# Nanobody substitutions against a YbjN domain-containing protein

The target is a bacterial YbjN domain-containing protein.

Target sequence: MRTKEDVEQYLIDLDTDYEVVDEGLYRLIDDVQDVEDIFVHVTGPLVIFSVRLMKVPTHNIEAFYRKLLELNATALVAGAYGIDGNDVMITDTLQLENLDYNEFLASIESLAMAINEHYPMLKKMTAQ

Starting nanobody, numbered sequentially along the chain: QVQLAESGGGLVQAGGSLRLSCAASGRTSLIYRMGWFRQAPGKERDFVAGIYIKSGRTYYADSVKGRFTITRDNYKNTLYLQMDSLKPEDTAVYYCKGDYWNLETFFPSDVWGQGTLVTVSS

Co-folded model of the target and the binder:
């Protein structure tokens, strides 16, 4: 059975800097200022991976939302796009009990890929 | 849940200095990052400087490096921006931003102050 301490060991094994924001809440640190931070949250039986990607645009909203749904269906290895208020979020939720490093890494890599590959295209849609 | 209030703006001659303050109130314990942004008339809001709360790491826009210094007083929950060697192009409304973990949604969120005007005359 995995614990919060196992997740902390996974963060160490990831070999990237992180900050403890609160008990069970970790922020992955990146040197790139324009890149939003990935959060890992151990809460009860769950490990939740999230990133706040960008603001929802004020125009062209229907096409933008359709694109997010298309990306959910075809382009995310793990997790899903969602909306929280005016923020576009990506989240992936796993169960702590049997979480191994490979599953942990897959979630991190999926969010990192979305940040690097999807964000530029989505940003261009909001500029138009 | 979290409120920010800026103060310290005003009129200053080029080459002069100002110190801006941003008082944070409410549920401030979950703020993990704070920063200053500015918006000149007719322009987009631009990043100026930021600080991560726990580590104390600071970072700056290239246009202000060496002239501006961001600091925070943990006991007063107050963010400061010391602005030295001011130029007319620094004229803008300066905004304080806080990034925090929202316990109601379990997601990161942000909050902005109402802004304080800085005018740098030549």
């Amino acid at each position: 059975m995995r614990t919060k301490e196992d997740v902390e060991q996974y963060l160490i094994d990831l070999d990237t800097d992180y900050e403890v924001v609160d008990e069970g809440l970790y922020r992955l640190i990146d040197d790139v200022q324009d890149v939003e931070d990935i959060f890992v949250h151990v809460t009860g039986p769950l490990v939740i991976f999230s990133v706040r990607l960008m603001k929802v645009p004020t125009h062209n909203i229907e096409a933008f939302y359709r694109k997010l749904l298309e990306l959910n269906a075809t382009a995310l290895v793990a997790g899903a796009y969602g909306i929280d208020g005016n923020d576009v979020m990506i989240t992936d939720t796993l169960q702590l009990e049997n979480l191994d490093y490979n599953e942990f890494l897959a979630s991190i890599e999926s969010l990192a890929m979305a940040i690097n590959e999807h964000y530029p295209m989505l940003k261009k849609m909001t500029a138009q | 849940q979290v409120q920010l209030a800026e103060s310290g703006g005003g009129l200053v001659q080029a080459g002069g200095s100002l110190r801006l303050s941003c008082a944070a109130s409410g549920r401030t314990s979950l703020i993990y990052r704070m920063g200053w942004f500015r918006q000149a008339p007719g322009k987009e809001r631009d990043f100026v400087a930021g600080i991560y709360i726990k580590s104390g790491r600071t970072y700056y826009a290239d246009s202000v490096k060496g002239r501006f210094t961001i600091t925070r007083d943990n006991y007063k929950n107050t963010l400061y921006l010391q602005m030295d060697s001011l130029k007319p192009e620094d004229t803008a409304v300066y905004y304080c931003k806080g990034d925090y973990w929202n316990l109601e949604t379990f997601f990161p969120s942000d909050v902005w102050g109402q802004g304080t005007l800085v005018t740098v005359s030549s």

All structures and outcomes here are computed predictions, and none has been checked by experiment.

## 1. Asp99Glu/Trp101Lys/Asp110Thr

Asp99Glu/Trp101Lys/Asp110Thr, all in CDR3, gives a poorer predicted binder than the starting design. In that parent, Asp99 and Asp110 form salt bridges with target Arg52, Asp110 also pairs with target Lys55, and Trp101 rests on target Leu25, Phe39 and His41. The variant has no reliable pose. Removing an acid or putting a charge on a largely nonpolar patch could each be costly, but the effects cannot be separated.

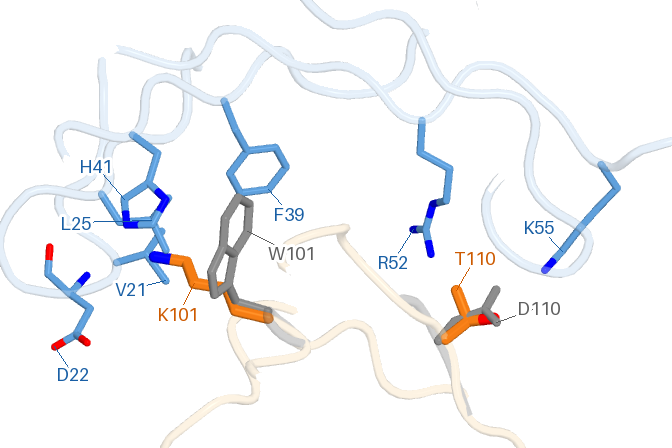
Trp101Lys and Asp110Thr laid onto the parent's pose near target Leu25, Phe39, His41, Arg52 and Lys55, with old side chains gray, new ones orange and target residues blue. Only one of the repeated predictions is pictured each time, with dashes for its possible hydrogen bonds; some don't hold up in repeat predictions, and the text doesn't count them.

## 2. Phe107Leu

Phe107Leu in CDR3 leaves predicted binding about the same, and the parent stays. The phenylalanine lies against target Ser50, Asp84, Met89 and Thr91, whereas leucine reaches only Asp84 and Met89. The ring's extra coverage seems dispensable.

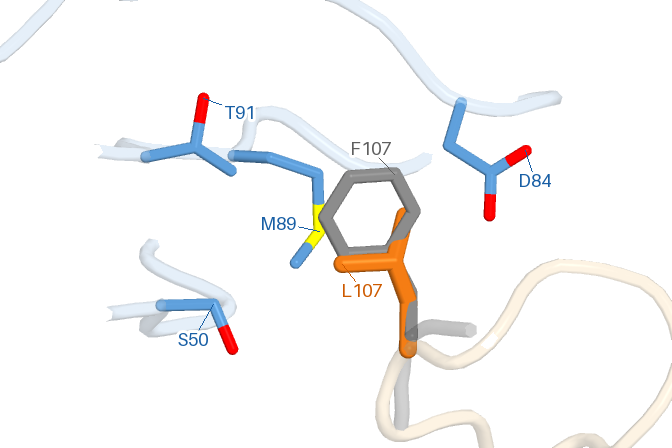
Phe107Leu beside target Ser50, Asp84, Met89 and Thr91.

## 3. Tyr32His

With Tyr32His in CDR1, the design underperforms badly in silico. The parent's tyrosine packs against target Val21, Arg27 and Phe39, and with histidine the model cannot place the nanobody confidently. A smaller, more polar ring probably covers these side chains too poorly.

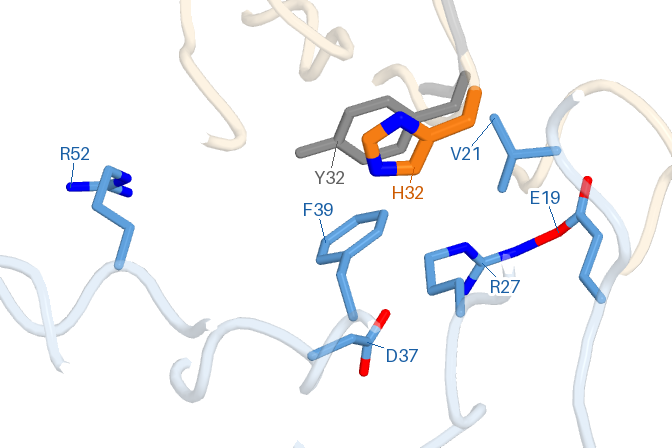
Tyr32His with target Val21, Arg27, Phe39 and nearby residues.

## 4. Leu30Phe

Leu30Phe, also in CDR1, makes a much poorer predicted binder. Leucine leans on target Asp22, and the variant yields no dependable pose. That modest contact does not explain so large a loss, though a rigid ring might crowd the site or reshape the loop.

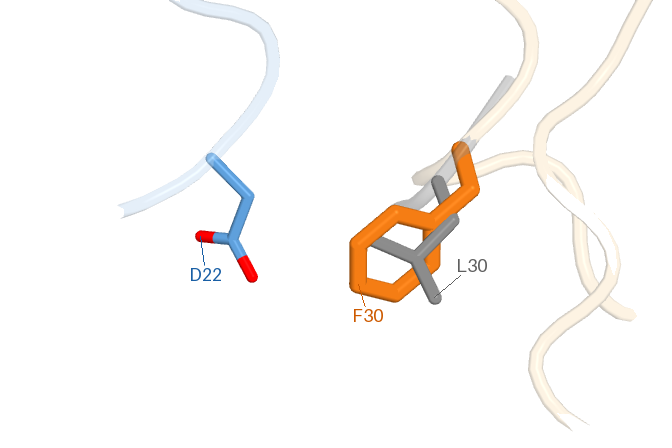
Leu30Phe next to target Asp22.

## 5. Phe107Arg

The Phe107Arg design performs on a par with the parent in silico and is not kept. Arginine still packs against target Asp84 and Met89, adding a salt bridge to Asp84 and a hydrogen bond to Thr91. Meanwhile, binder Tyr32 loses target Val21 and binder Thr105 loses target Asp84. These losses, or the cost of stripping water from a charge, may offset the new bonds.

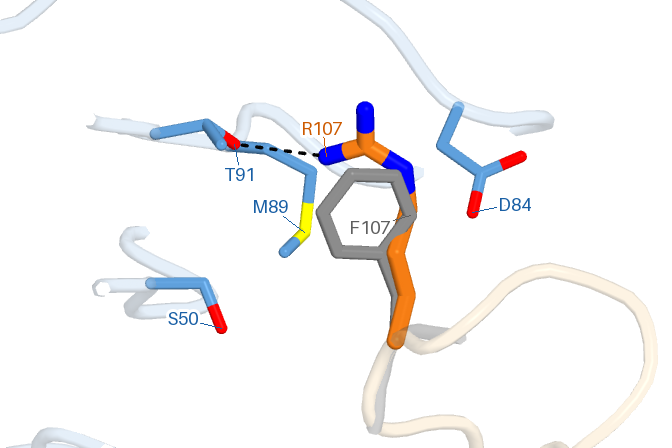
Phe107Arg among target Ser50, Asp84, Met89 and Thr91.

## 6. Tyr32Trp/Arg57Lys/Phe106Leu

Tyr32Trp/Arg57Lys/Phe106Leu produces a better predicted binder, which becomes the parent. In CDR1, Trp32 keeps target Arg27 and Phe39 but gives up Val21. In CDR2, Lys57 preserves the salt bridge to target Asp31 and also packs against it. In CDR3, Leu106 only grazes target His41, on which the phenylalanine rested.

Elsewhere, binder Arg33 loses its salt bridge to target Asp37, and binder Lys54 its hydrogen bond to the target Val21 backbone. The broad indole may suit Arg27 and Phe39, but the contacts do not clearly explain the gain, and no substitution can be credited alone.

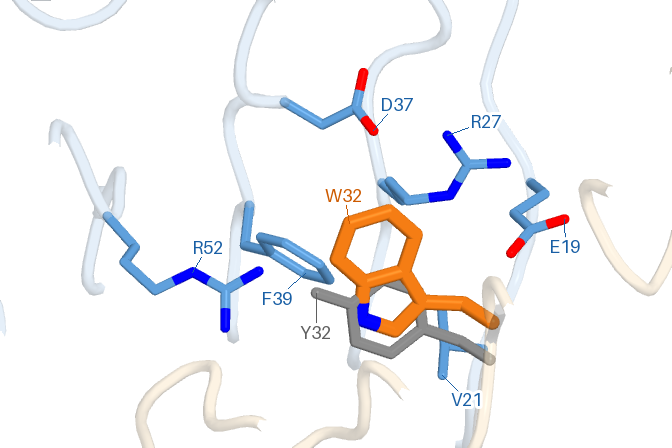
Tyr32Trp with target Val21, Arg27, Phe39 and their neighbors.

## 7. Tyr59Leu

Tyr59Leu in CDR2 underperforms the new parent in silico. Tyrosine lies against Gln33 in a target loop, while leucine makes no lasting contact with the target. Losing that packing may matter in this parent, as may leaving a purely hydrophobic side chain without a partner.

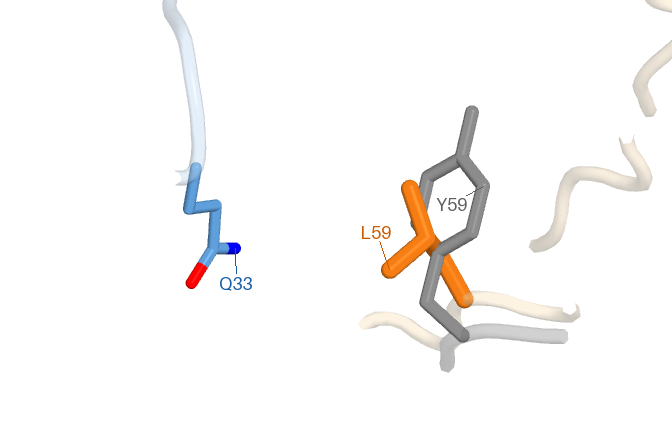
Tyr59Leu near target Gln33.

## 8. Tyr52Pro

Replacing CDR2 Tyr52 with proline, Tyr52Pro, gives a far poorer predicted binder. The tyrosine packs against target Arg27, and no convincing pose emerges without it. Proline removes an aromatic face suited to arginine and also constrains the backbone, so the damage could lie in the contact, the loop shape or both.

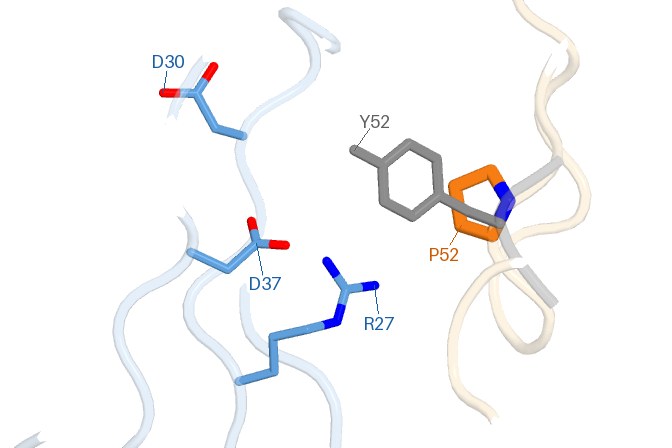
Tyr52Pro near target Arg27, Asp30 and Asp37.

## 9. Lys54Thr

Predicted binding is essentially unchanged by Lys54Thr in CDR2, so lysine remains. In this parent it lies along target Glu19 and hydrogen bonds to the backbone of target Val20. Threonine instead hydrogen bonds to Glu19, and binder Ser55 gains a hydrogen bond to target Asp31. The two polar arrangements appear interchangeable.

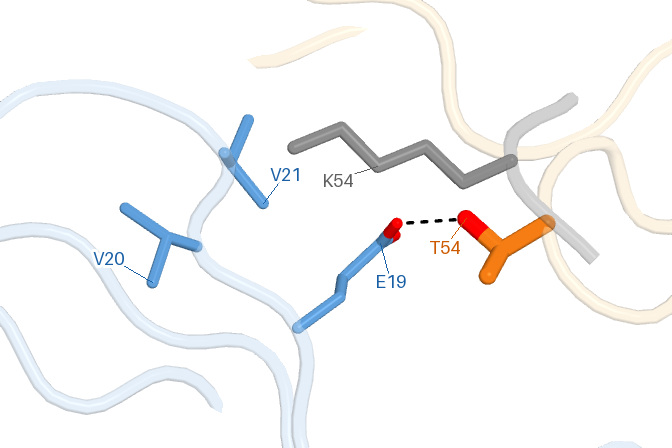
Lys54Thr beside target Glu19, Val20 and Val21.

## 10. Tyr52Lys/Lys54Val/Phe107Val

The Tyr52Lys/Lys54Val/Phe107Val design falls far below the parent in silico and has no trustworthy pose. Lys52 would bring a positive charge toward target Arg27, and Val54 cannot make the side-chain hydrogen bond to the target Val20 backbone. Val107 is much smaller than the ring, which in this parent meets target Ser50, Val51, Arg52 and Met89. Losing binder Tyr52 is a plausible cause, given design 8, but is not isolated here.

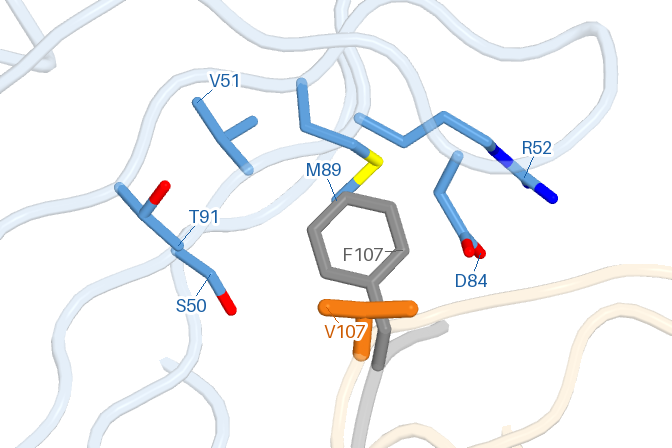
Phe107Val with target Ser50, Val51, Arg52, Asp84, Met89 and Thr91.

## 11. Lys57Tyr

Lys57Tyr results in a poorer predicted binder. The CDR2 lysine both packs against target Asp31 and forms a salt bridge with it, whereas tyrosine finds no stable partner. Since the original arginine made the same bridge, a positive charge on a long, flexible side chain is probably what this acidic loop favors.

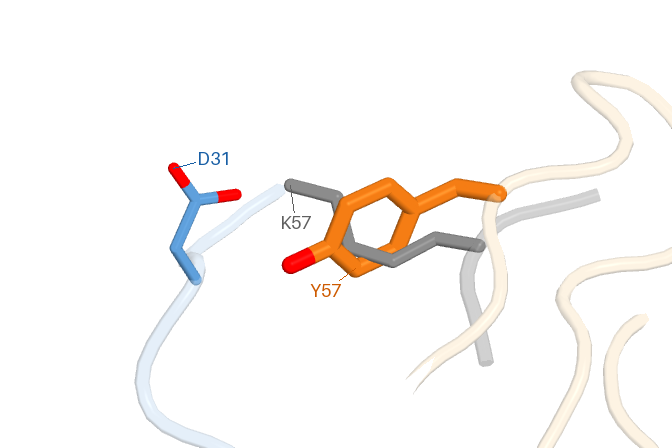
Lys57Tyr near target Asp31.

## 12. Trp101Tyr

Trp101Tyr outperforms the parent in silico and is carried forward. Tyrosine retains the tryptophan's packing on target Leu25, Phe39 and His41, and adds a hydrogen bond to His41. Gaining a polar partner while keeping aromatic cover likely accounts for the improvement. Other CDR3 contacts shift too: Leu106 now meets target Ile48, Phe107 leaves target Ser50, and Asp110 comes close to the similarly charged target Asp87.

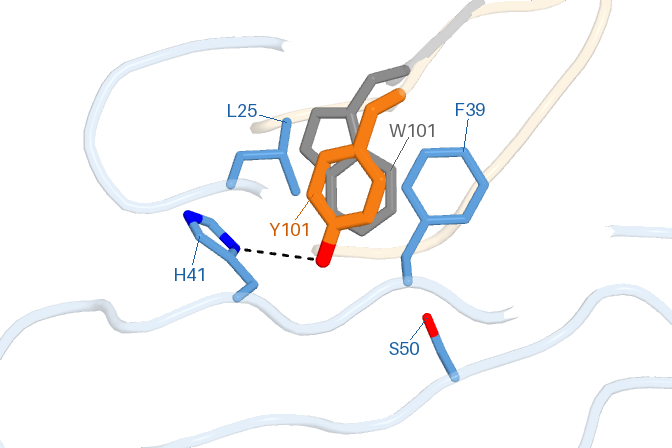
Trp101Tyr with target Leu25, Phe39, His41 and Ser50.

## 13. Tyr59Thr

Tyr59Thr makes no appreciable difference in silico, and the parent is retained. The tyrosine now only brushes target Gln33, so little is lost when threonine fails to hold a contact. The contrast with design 7 could reflect either this looser contact or threonine's more polar side chain.

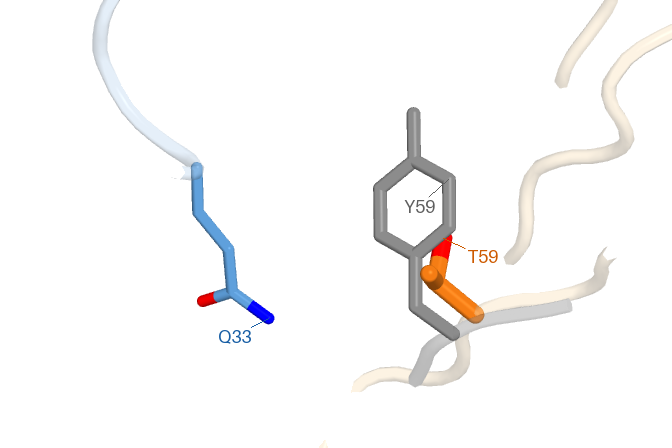
Tyr59Thr near target Gln33.

## 14. Phe107Leu

Made on the current parent, Phe107Leu yields a better predicted binder and is adopted. Both side chains pack against target Asp84 and Met89, so the contacts do not show why. The same substitution was neutral in design 2, where the ring also covered target Ser50 and Thr91. With those contacts already gone, leucine may fit the remaining space more easily. A substitution's value can depend on the residues around it.

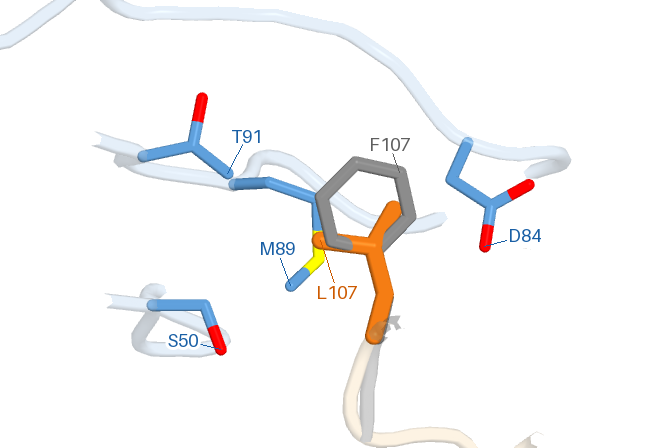
Phe107Leu with target Ser50, Asp84, Met89 and Thr91.

## 15. Lys54Asn

The Lys54Asn design is about level with the parent as a predicted binder and is set aside. Asparagine keeps the packing on target Glu19 and trades the hydrogen bond to the target Val20 backbone for one to Glu19. As with threonine, a neutral hydrogen-bond donor seems sufficient.

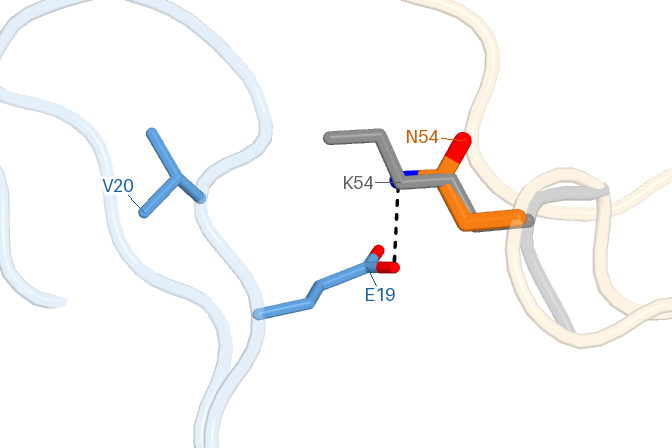
Lys54Asn beside target Glu19 and Val20.

## 16. Tyr52Met/Tyr59Thr/Thr105Asp

Tyr52Met/Tyr59Thr/Thr105Asp underperforms in silico. Met52 makes only glancing contact with target Arg27 and Asp31, where tyrosine packed against Arg27. Thr59 gives up a marginal contact with target Gln33. In CDR3, Asp105 puts a negative charge beside target Asp84, which threonine scarcely reached. Because Tyr59Thr was neutral in design 13, the lost ring and the charge repulsion are the likelier causes, in unknown proportion.

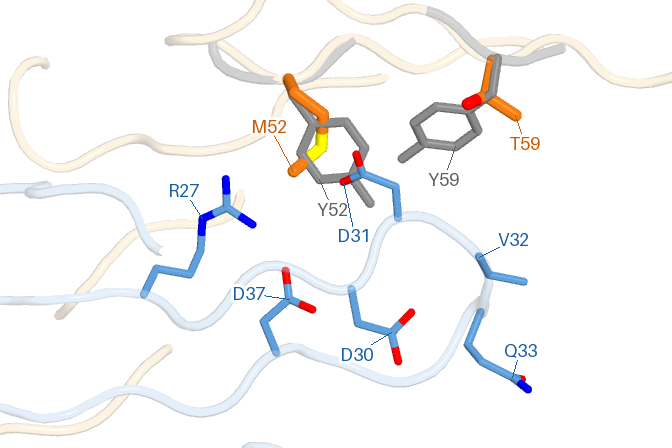
Tyr52Met and Tyr59Thr near target Arg27, Asp31, Gln33 and adjoining residues.

## 17. Pro108Lys

Pro108Lys in CDR3 gives a markedly poorer predicted binder. Proline sits against target Phe39 and Met89, and the lysine variant cannot be placed with confidence. A long, charged side chain is probably ill suited to this hydrophobic spot, and the loop may also depend on proline's rigidity.

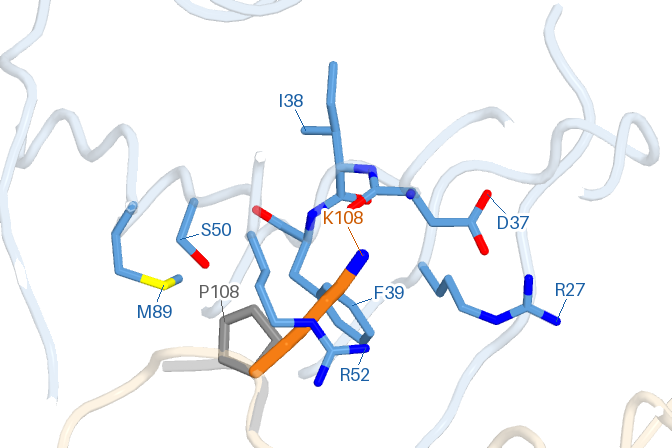
Pro108Lys laid onto the parent's pose near target Phe39, Arg52, Met89 and surrounding residues.

## 18. Tyr59Gln

With Tyr59Gln, predicted binding hardly moves, and the parent stands. Tyrosine's slight contact with target Gln33 disappears, and glutamine forms no persistent replacement. Like threonine, it suggests that this position now contributes little and accepts a polar residue.

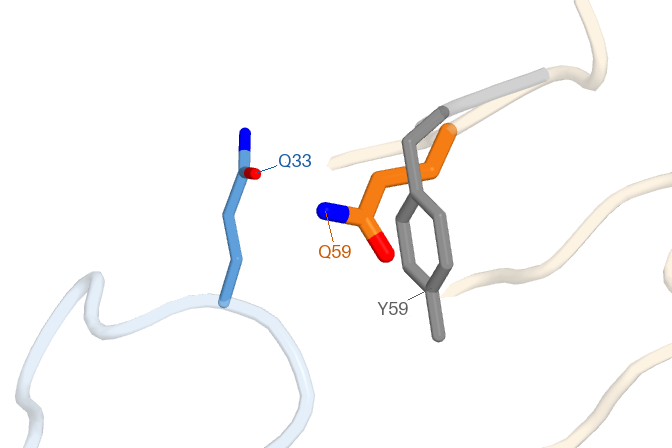
Tyr59Gln near target Gln33.

## What the predictions favor for this target

The best design is design 14, carrying Tyr32Trp/Arg57Lys/Trp101Tyr/Phe106Leu/Phe107Leu. It is a far better predicted binder than the starting nanobody, although its modelled interface is only moderately confident.

Final sequence: QVQLAESGGGLVQAGGSLRLSCAASGRTSLIWRMGWFRQAPGKERDFVAGIYIKSGKTYYADSVKGRFTITRDNYKNTLYLQMDSLKPEDTAVYYCKGDYYNLETLLPSDVWGQGTLVTVSS

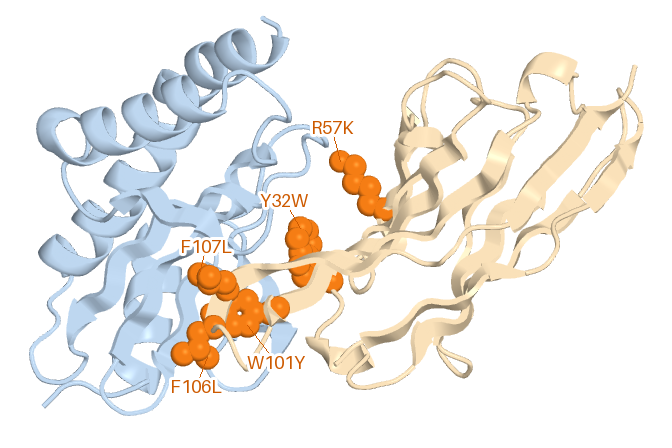
The whole final complex, with the target pale blue, the binder pale orange and side chains that differ from the start as orange spheres.

The predictions favor aromatic cover over the target's strands: tryptophan or tyrosine at binder position 32 against target Arg27 and Phe39, Tyr52 against Arg27, and Tyr101 over Leu25, Phe39 and His41, with a hydrogen bond to His41. Compact nonpolar residues complete the packing, with binder Pro108 on target Phe39 and Met89, Leu107 on Asp84 and Met89, and Leu30 on Asp22. Binder Leu106 meets target Ile48, though its own contribution is unknown.

Complementary charges accompany this packing. Binder position 57 favors a basic residue facing target Asp31. The final model also pairs binder Arg33 with target Glu36, Asp99 with Arg52, and Asp110 with Arg52 and Lys55, while the backbone of binder Ser109 hydrogen bonds to target Arg52. None of these latter contacts is tested alone. Binder position 54 accepts lysine, threonine or asparagine, and position 59 tolerates threonine or glutamine in the later parents.

The single substitutions argue against phenylalanine at binder position 30, histidine at 32, proline at 52, tyrosine at 57, leucine at 59 and lysine at 108. On the weaker evidence of combined substitutions, the predictions also disfavor lysine or methionine at 52, lysine at 101, removing the acid at 110, and an acid at 105 next to target Asp84.